Q: The target is a SarA/Rot family transcriptional regulator from Staphylococcus.

Target sequence: VKKFFRDTKKKFNLNYEEIYILNHILRSESNEISSKEIAKCSEFKPYYLTKALQKLEELELVSKKRSLEDERTVIVIVTDSQKANIHKLISELEEYIKN

Starting nanobody sequence: QVQLQESGGGLVQAGGSLRLSCTTSGFTPSILVDSWFRQAPGEEREFVGAIRIKSGSTDYADSVKGRFTISRDNAKNTFYLQMNSLKTEDTAVYYCAKSYGGDDVDDPDVYMNWGQGTQVTVSS

Predicted structure:
Amino acid sequence: VKKFFRDTKKKFNLNYEEIYILNHILRSESNEISSKEIAKCSEFKPYYLTKALQKLEELELVSKKRSLEDERTVIVIVTDSQKANIHKLISELEEYIKN
Amino acid sequence: QVQLQESGGGLVQAGGSLRLSCTTSGFTPSILVDSWFRQAPGEEREFVGAIRIKSGSTDYADSVKGRFTISRDNAKNTFYLQMNSLKTEDTAVYYCAKSYGGDDVDDPDVYMNWGQGTQVTVSS
Repeated sequence: VKKFFRDTKKKFNLNYEEIYILNHILRSESNEISSKEIAKCSEFKPYYLTKALQKLEELELVSKKRSLEDERTVIVIVTDSQKANIHKLISELEEYIKN
Repeated sequence: QVQLQESGGGLVQAGGSLRLSCTTSGFTPSILVDSWFRQAPGEEREFVGAIRIKSGSTDYADSVKGRFTISRDNAKNTFYLQMNSLKTEDTAVYYCAKSYGGDDVDDPDVYMNWGQGTQVTVSS
């Protein structure tokens, strides 16, 4: 089990929080998702959520902006192209796990 | 379906130069490292060099430092291996590879996507 998660991190450079967020994005019908929503659903501590979102933005899988109503809240933005890329990445990860 | 295609291999005399190209088609999000490996008959696949896409920083095997250079053309989804001052011991099948990043870029196990290889033969 530990080797499995280490192998996934090694091959895909993604940890659990990052994968969780990507899956959440794929289930969402919206192209904008608040960090508040992600925090509530995931129960991730703020530090881990912030790090995961920063990593996903660095990978260009998502973009971020500050909420106009609450500057402590980040809005995760995905284009249709980014969402398609996320889908392909998650599909590749699922195939790797199955083998 | 990510596909990598090497080109530019061939026969060259020692002291000569070759430039290999690796063209990517298909899905490539989150890929952070472009790399070259090589394999001589009867040997394990050997790291040649890597370039980190965002920083442009490079790493090279000691055996090729100063002679080989990796570069990228972002507009063409292509990266290159310029090989100068070639030696007979550089004879191998050369593979391009892409990694989602992380540490250990010299470990073939971090690479999910590989080309099919192109033969480079250096004659004396």

A: All structures and binding effects discussed here are computed predictions, not measurements.

Q: Numbering each chain sequentially, what does asparagine in place of the binder's Gly101, in CDR3, do?

A: Predicted binding is essentially unchanged, so the starting design remains the incumbent, the best so far. Glycine only grazes the target's Lys10 and Asn13. Asparagine adds a hydrogen bond to the backbone of that lysine, with no evident benefit in this step.

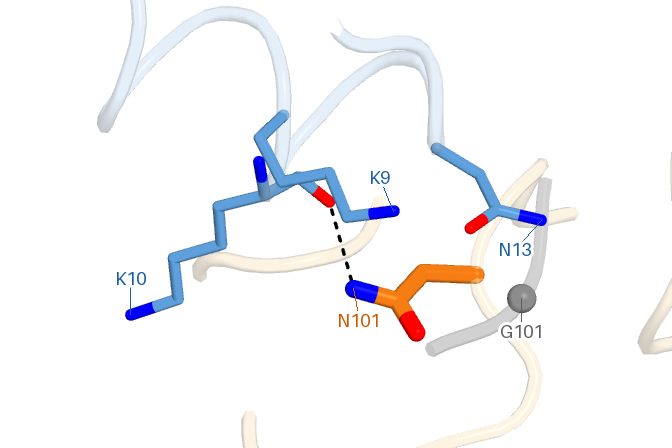
Asparagine (orange) in place of Gly101 (gray), with the target's Lys9, Lys10 and Asn13 in blue. In every panel, a dashed line is a polar contact in that particular model; the text follows the consensus of the predictions, so the two can differ.

Q: What about alanine in place of Pro29, in CDR1, together with proline in place of Asp109, in CDR3?

A: The pair is predicted to diminish binding and is dropped. Pro29 rests against the target's Asn85, and the backbone of Asp109 hydrogen-bonds to the target's Lys11. The variant cannot be placed reliably. Removing one proline and adding another may disturb both loops, but neither mutation can be singled out.

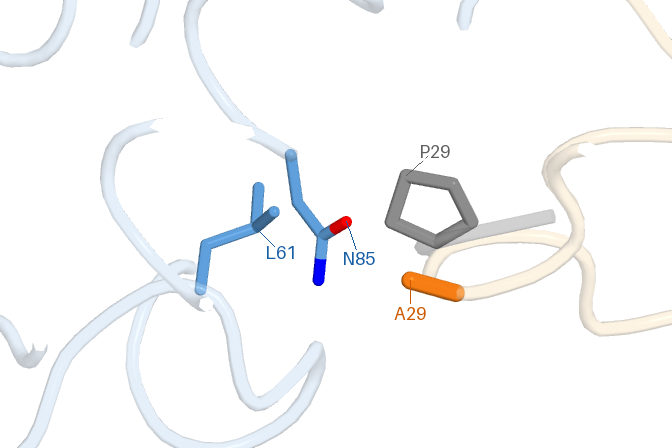
Alanine in place of Pro29, near the target's Leu61 and Asn85.

Q: And leucine in place of Gly101 with proline in place of Gly102, both in CDR3?

A: That is a large predicted loss. Both glycines brush the target's Asn13, the first also its Lys10, and the variant has no dependable bound arrangement. The loop may lack the room or flexibility for this combination.

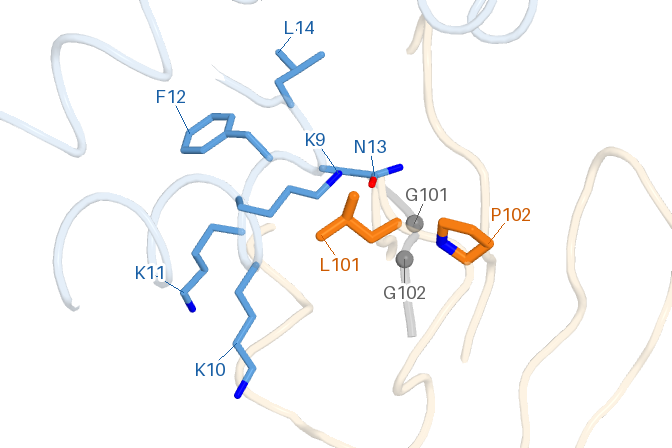
Leucine and proline in place of Gly101 and Gly102, laid onto the incumbent's pose beside the target's Lys9 through Leu14.

Q: How does lysine in place of Asp109 fare on its own?

A: It is expected to be a weaker binder, so the starting design stays. Aspartate's bond to the target's Lys11 uses backbone atoms, which lysine also has, but the variant's position is uncertain. A positive charge is plausibly unwelcome beside the target's Lys10 and Lys11.

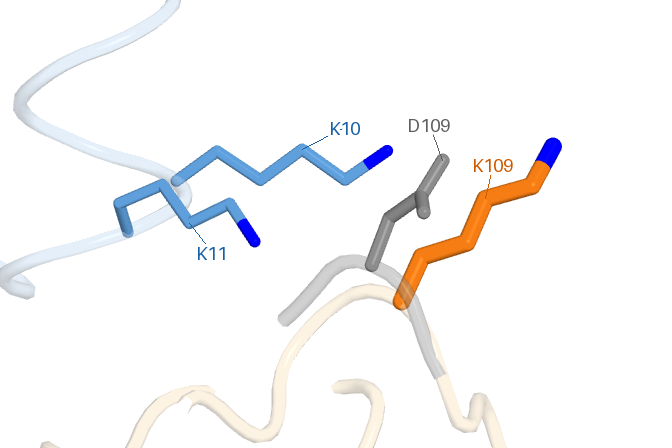
Lysine in place of Asp109, with the target's Lys10 and Lys11.

Q: Suppose a step combines alanine in place of Ser30, in CDR1, with proline in place of Gly102?

A: The modelled interface improves, and this becomes the incumbent. Serine lightly touches the target's Leu59, Leu61 and Leu89, and alanine only the last. Proline, like glycine, skims the target's Asn13, while the binder's Tyr100 gains packing against the target's Glu92. Alanine may suit the greasy surroundings, or proline may steady CDR3; the credit cannot be divided. Proline's acceptance here suggests that the earlier large loss involves Leu101, alone or in combination.

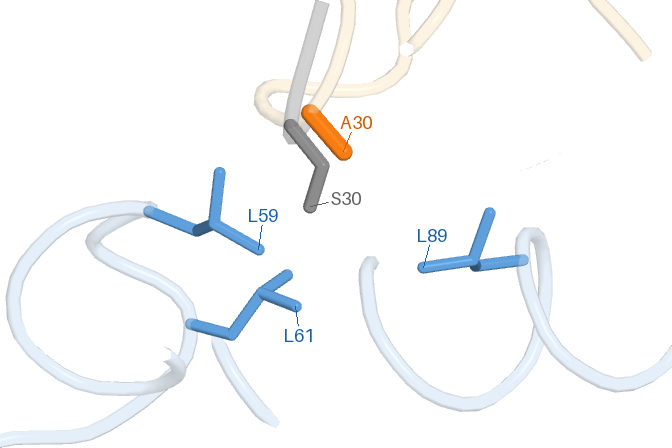
Alanine in place of Ser30, by the target's Leu59, Leu61 and Leu89.

Q: What follows from tyrosine in place of Met112, in CDR3?

A: Predicted binding falls sharply. Methionine nestles against the target's Lys11, Phe12 and Tyr96, whereas the tyrosine variant has no convincing placement. A flexible hydrophobic chain probably fits among these helical residues in a way a rigid ring cannot.

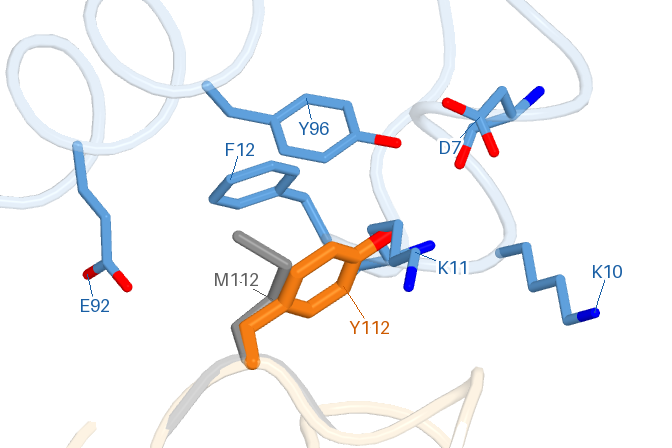
Tyrosine in place of Met112, laid onto the incumbent's pose near the target's Lys11, Phe12 and Tyr96.

Q: And histidine in place of Tyr100, in the same loop?

A: Predicted binding holds level, and the incumbent keeps tyrosine. Tyr100 lies against the target's Phe12, Leu89 and Glu92, hydrogen-bonding to that glutamate and, through its own backbone, to the target's Asn13. Histidine retains the backbone bond and the Phe12 contact, loses the others and leans on the target's Lys11. A smaller aromatic ring apparently suffices.

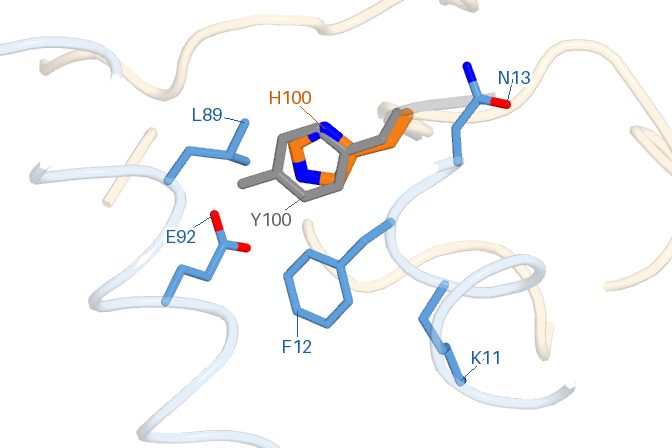
Histidine in place of Tyr100, among the target's Lys11, Phe12, Asn13, Leu89 and Glu92.

Q: Over in CDR1, what does phenylalanine in place of Leu32 do?

A: It is expected to be a much weaker binder. Leucine makes a hydrophobic contact with Leu59 on a target helix. With phenylalanine no trustworthy complex emerges, perhaps because the ring is the wrong shape for that spot.

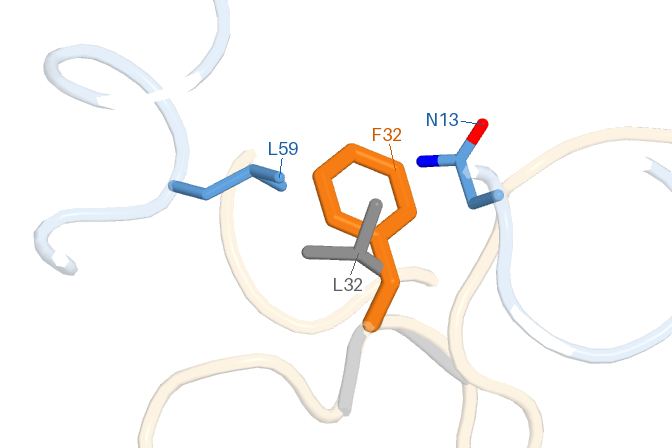
Phenylalanine in place of Leu32, with the target's Asn13 and Leu59.

Q: What about tyrosine in place of Leu32?

A: This is also a predicted loss, though a smaller one, and leucine stays. Tyrosine still meets the target's Leu59, so the contacts alone do not explain it. Together, the two aromatic variants suggest a preference for a compact aliphatic side chain.

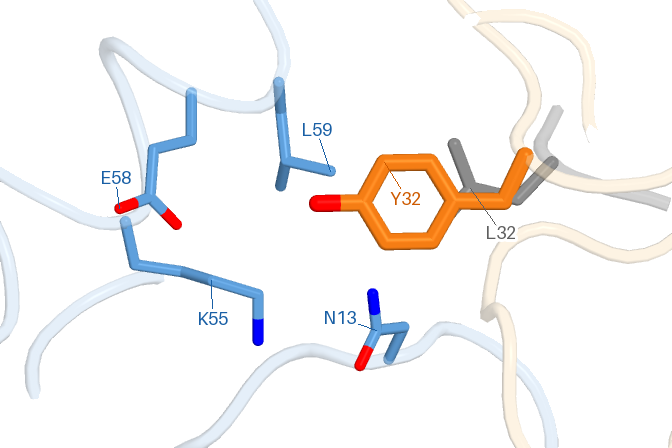
Tyrosine in place of Leu32, near the target's Lys55, Glu58 and Leu59.

Q: How does isoleucine in place of Tyr100 compare with the incumbent?

A: The modelled interface deteriorates badly. Tyrosine spans the target's Phe12, Leu89 and Glu92, while isoleucine's contacts cannot be assigned with confidence. Since histidine is tolerated, a flat ring seems to matter more than hydrophobicity alone.

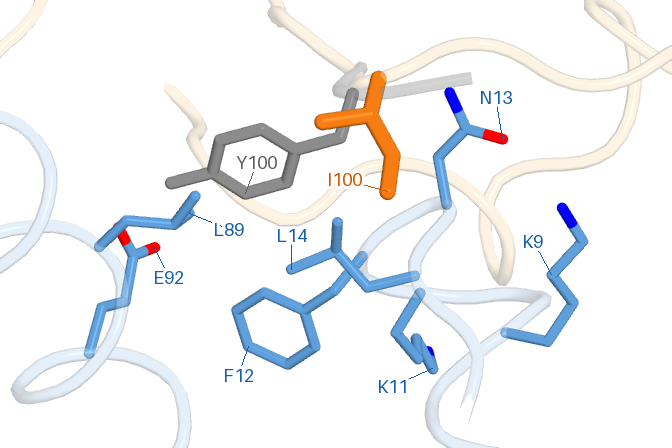
Isoleucine in place of Tyr100, laid onto the incumbent's pose by the target's Phe12, Asn13, Leu89 and Glu92.

Q: What happens with tyrosine in place of Asn113, in CDR3?

A: It is predicted to boost binding and joins the incumbent. Asparagine hardly reaches the target's Glu92, but the longer tyrosine hydrogen-bonds to it. That seems to outweigh two lost contacts: the binder's Tyr100 no longer packs against that glutamate, and its Asp107 gives up a salt bridge to the target's Lys10.

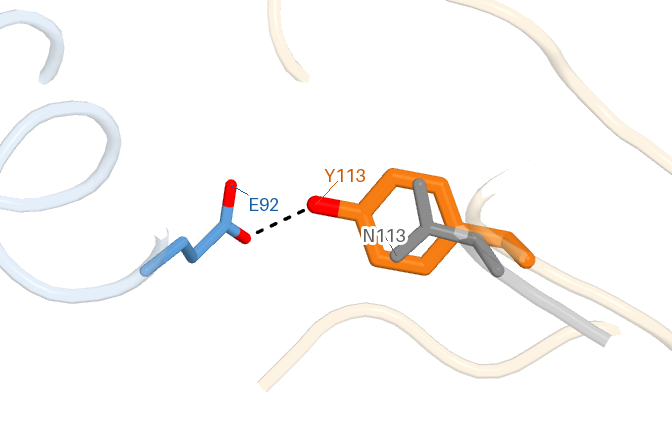
Tyrosine in place of Asn113, with the target's Glu92.

Q: And glutamate in place of Pro29?

A: A large predicted loss follows, so proline stays. Its packing against the target's Asn85 dwindles to a glancing touch, although the binder's Asp107 regains its salt bridge with the target's Lys10. Glutamate may be repelled by the target's nearby Glu60, or CDR1 may need proline's rigidity, which would also fit the earlier step involving alanine here.

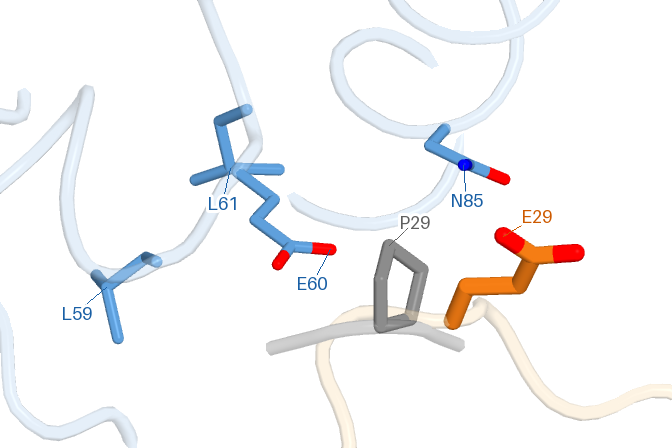
Glutamate in place of Pro29, near the target's Leu59, Glu60, Leu61 and Asn85.

Q: What of phenylalanine in place of Val110, in CDR3, with asparagine in place of Tyr113?

A: Together they are predicted to diminish binding greatly, and neither is kept. Phenylalanine sits against the target's Lys10 as valine does, while asparagine forfeits the hydrogen bond to the target's Glu92. Undoing the earlier gain probably contributes, but phenylalanine's own effect is not isolated.

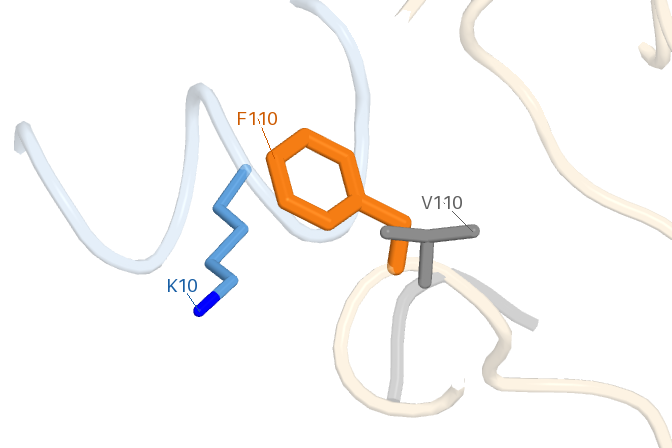
Phenylalanine in place of Val110, beside the target's Lys10.

Q: What does asparagine in place of Gly101 do in the present incumbent?

A: This time it is a predicted gain, and it is carried forward. Where glycine just brushes the target's Asn13, asparagine again bonds to the backbone of the target's Lys10. The binder's Thr28, Pro29 and Tyr100 also gain packing against the target's Asn85, Glu60 and Lys11, respectively. The same mutation is neutral in the starting design, so its value appears to depend on one or more of the binder's Ala30, Pro102 and Tyr113.

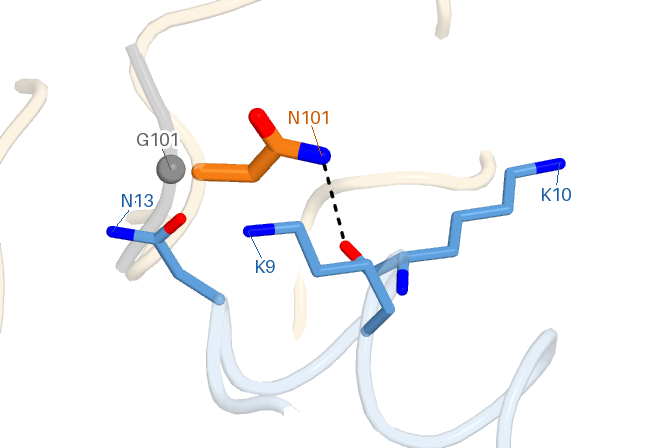
Asparagine in place of Gly101, with the target's Lys9, Lys10 and Asn13.

Q: How about alanine in place of Tyr113?

A: The variant is expected to be a far weaker binder. Tyrosine both presses against and hydrogen-bonds to the target's Glu92, while alanine, presumably too short, makes no lasting contact. The binder also loses a backbone bond from Gly26 to the target's Lys88, and gains one from Tyr111 to the target's Lys11.

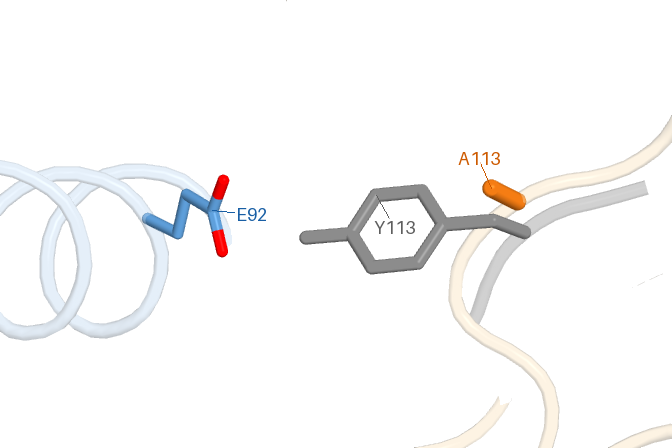
Alanine in place of Tyr113, with the target's Glu92.

Q: And lysine in place of Tyr113?

A: Predicted binding is about the same, so tyrosine remains. Lysine replaces tyrosine's contacts with a salt bridge to the same target residue, Glu92. In CDR1, Phe27 takes over from Thr28 against the target's Asn85, while Gly26 and Pro29 release the target's Lys88 and Glu60. Reaching Glu92 with a complementary group seems to be what counts.

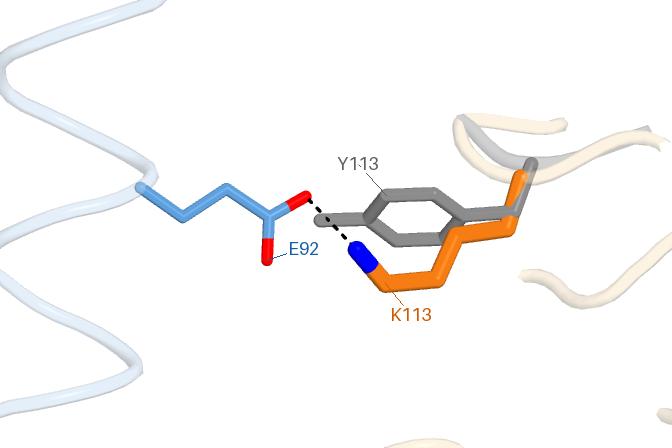
Lysine in place of Tyr113, with the target's Glu92.

Q: What does methionine in place of Ala30 bring?

A: The modelled interface deteriorates markedly, and alanine stays. Methionine settles against the target's Leu59 and Leu61, which alanine only skims, and the binder's Tyr111 gains a backbone bond to the target's Lys11. However, the binder's Gly26, Thr28 and Pro29 lose their respective contacts with the target's Lys88, Asn85 and Glu60. The extra bulk may displace the rest of CDR1.

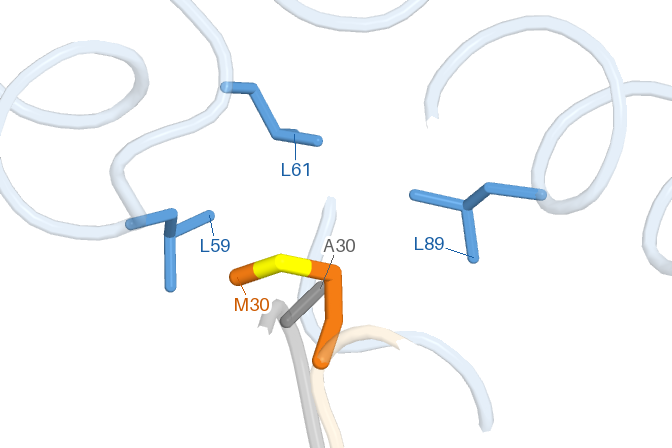
Methionine in place of Ala30, by the target's Leu59, Leu61 and Leu89.

Q: Which design ranks highest overall?

A: The incumbent with alanine in place of Ser30, asparagine in place of Gly101, proline in place of Gly102 and tyrosine in place of Asn113. It is expected to be a much stronger binder than the starting design, with moderate confidence in its modelled interface.

Its sequence: QVQLQESGGGLVQAGGSLRLSCTTSGFTPAILVDSWFRQAPGEEREFVGAIRIKSGSTDYADSVKGRFTISRDNAKNTFYLQMNSLKTEDTAVYYCAKSYNPDDVDDPDVYMYWGQGTQVTVSS

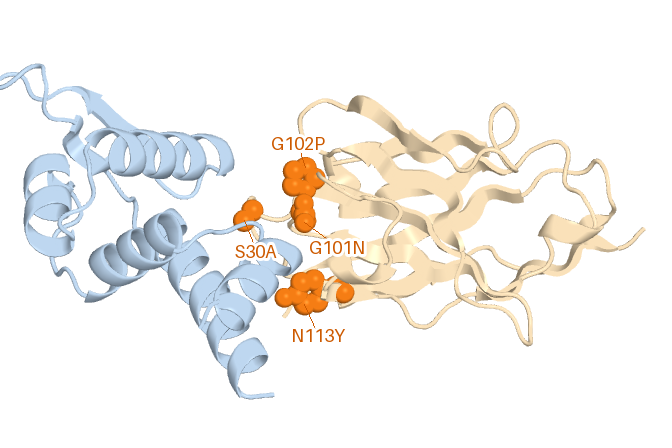
The whole complex, with the target pale blue, the binder pale orange and side chains that differ from the start as orange spheres.

Q: What does this target want from a binder?

A: In CDR3, the predictions favor an aromatic ring at 100 and a flexible methionine at 112, both against the target's Lys11 and Phe12. They favor a long side chain at 113, tyrosine or lysine, that can bond to the target's Glu92. Alongside the other retained mutations, asparagine at 101 helps, bonding to the backbone of the target's Lys10. The binder's Asp107, Asp109 and Val110 also engage that lysine-rich stretch.

In CDR1, they favor proline at 29 against the target's Asn85, a small residue at 30, and leucine at 32 against the target's Leu59. Lys54 in CDR2 bonds to the target's Glu58 backbone and Glu60 side chain, though no step tests it.

The predictions argue against the binder carrying glutamate at 29, methionine at 30, aromatic rings at 32, isoleucine at 100, leucine at 101 paired with proline at 102, lysine at 109, tyrosine at 112 or a short side chain at 113.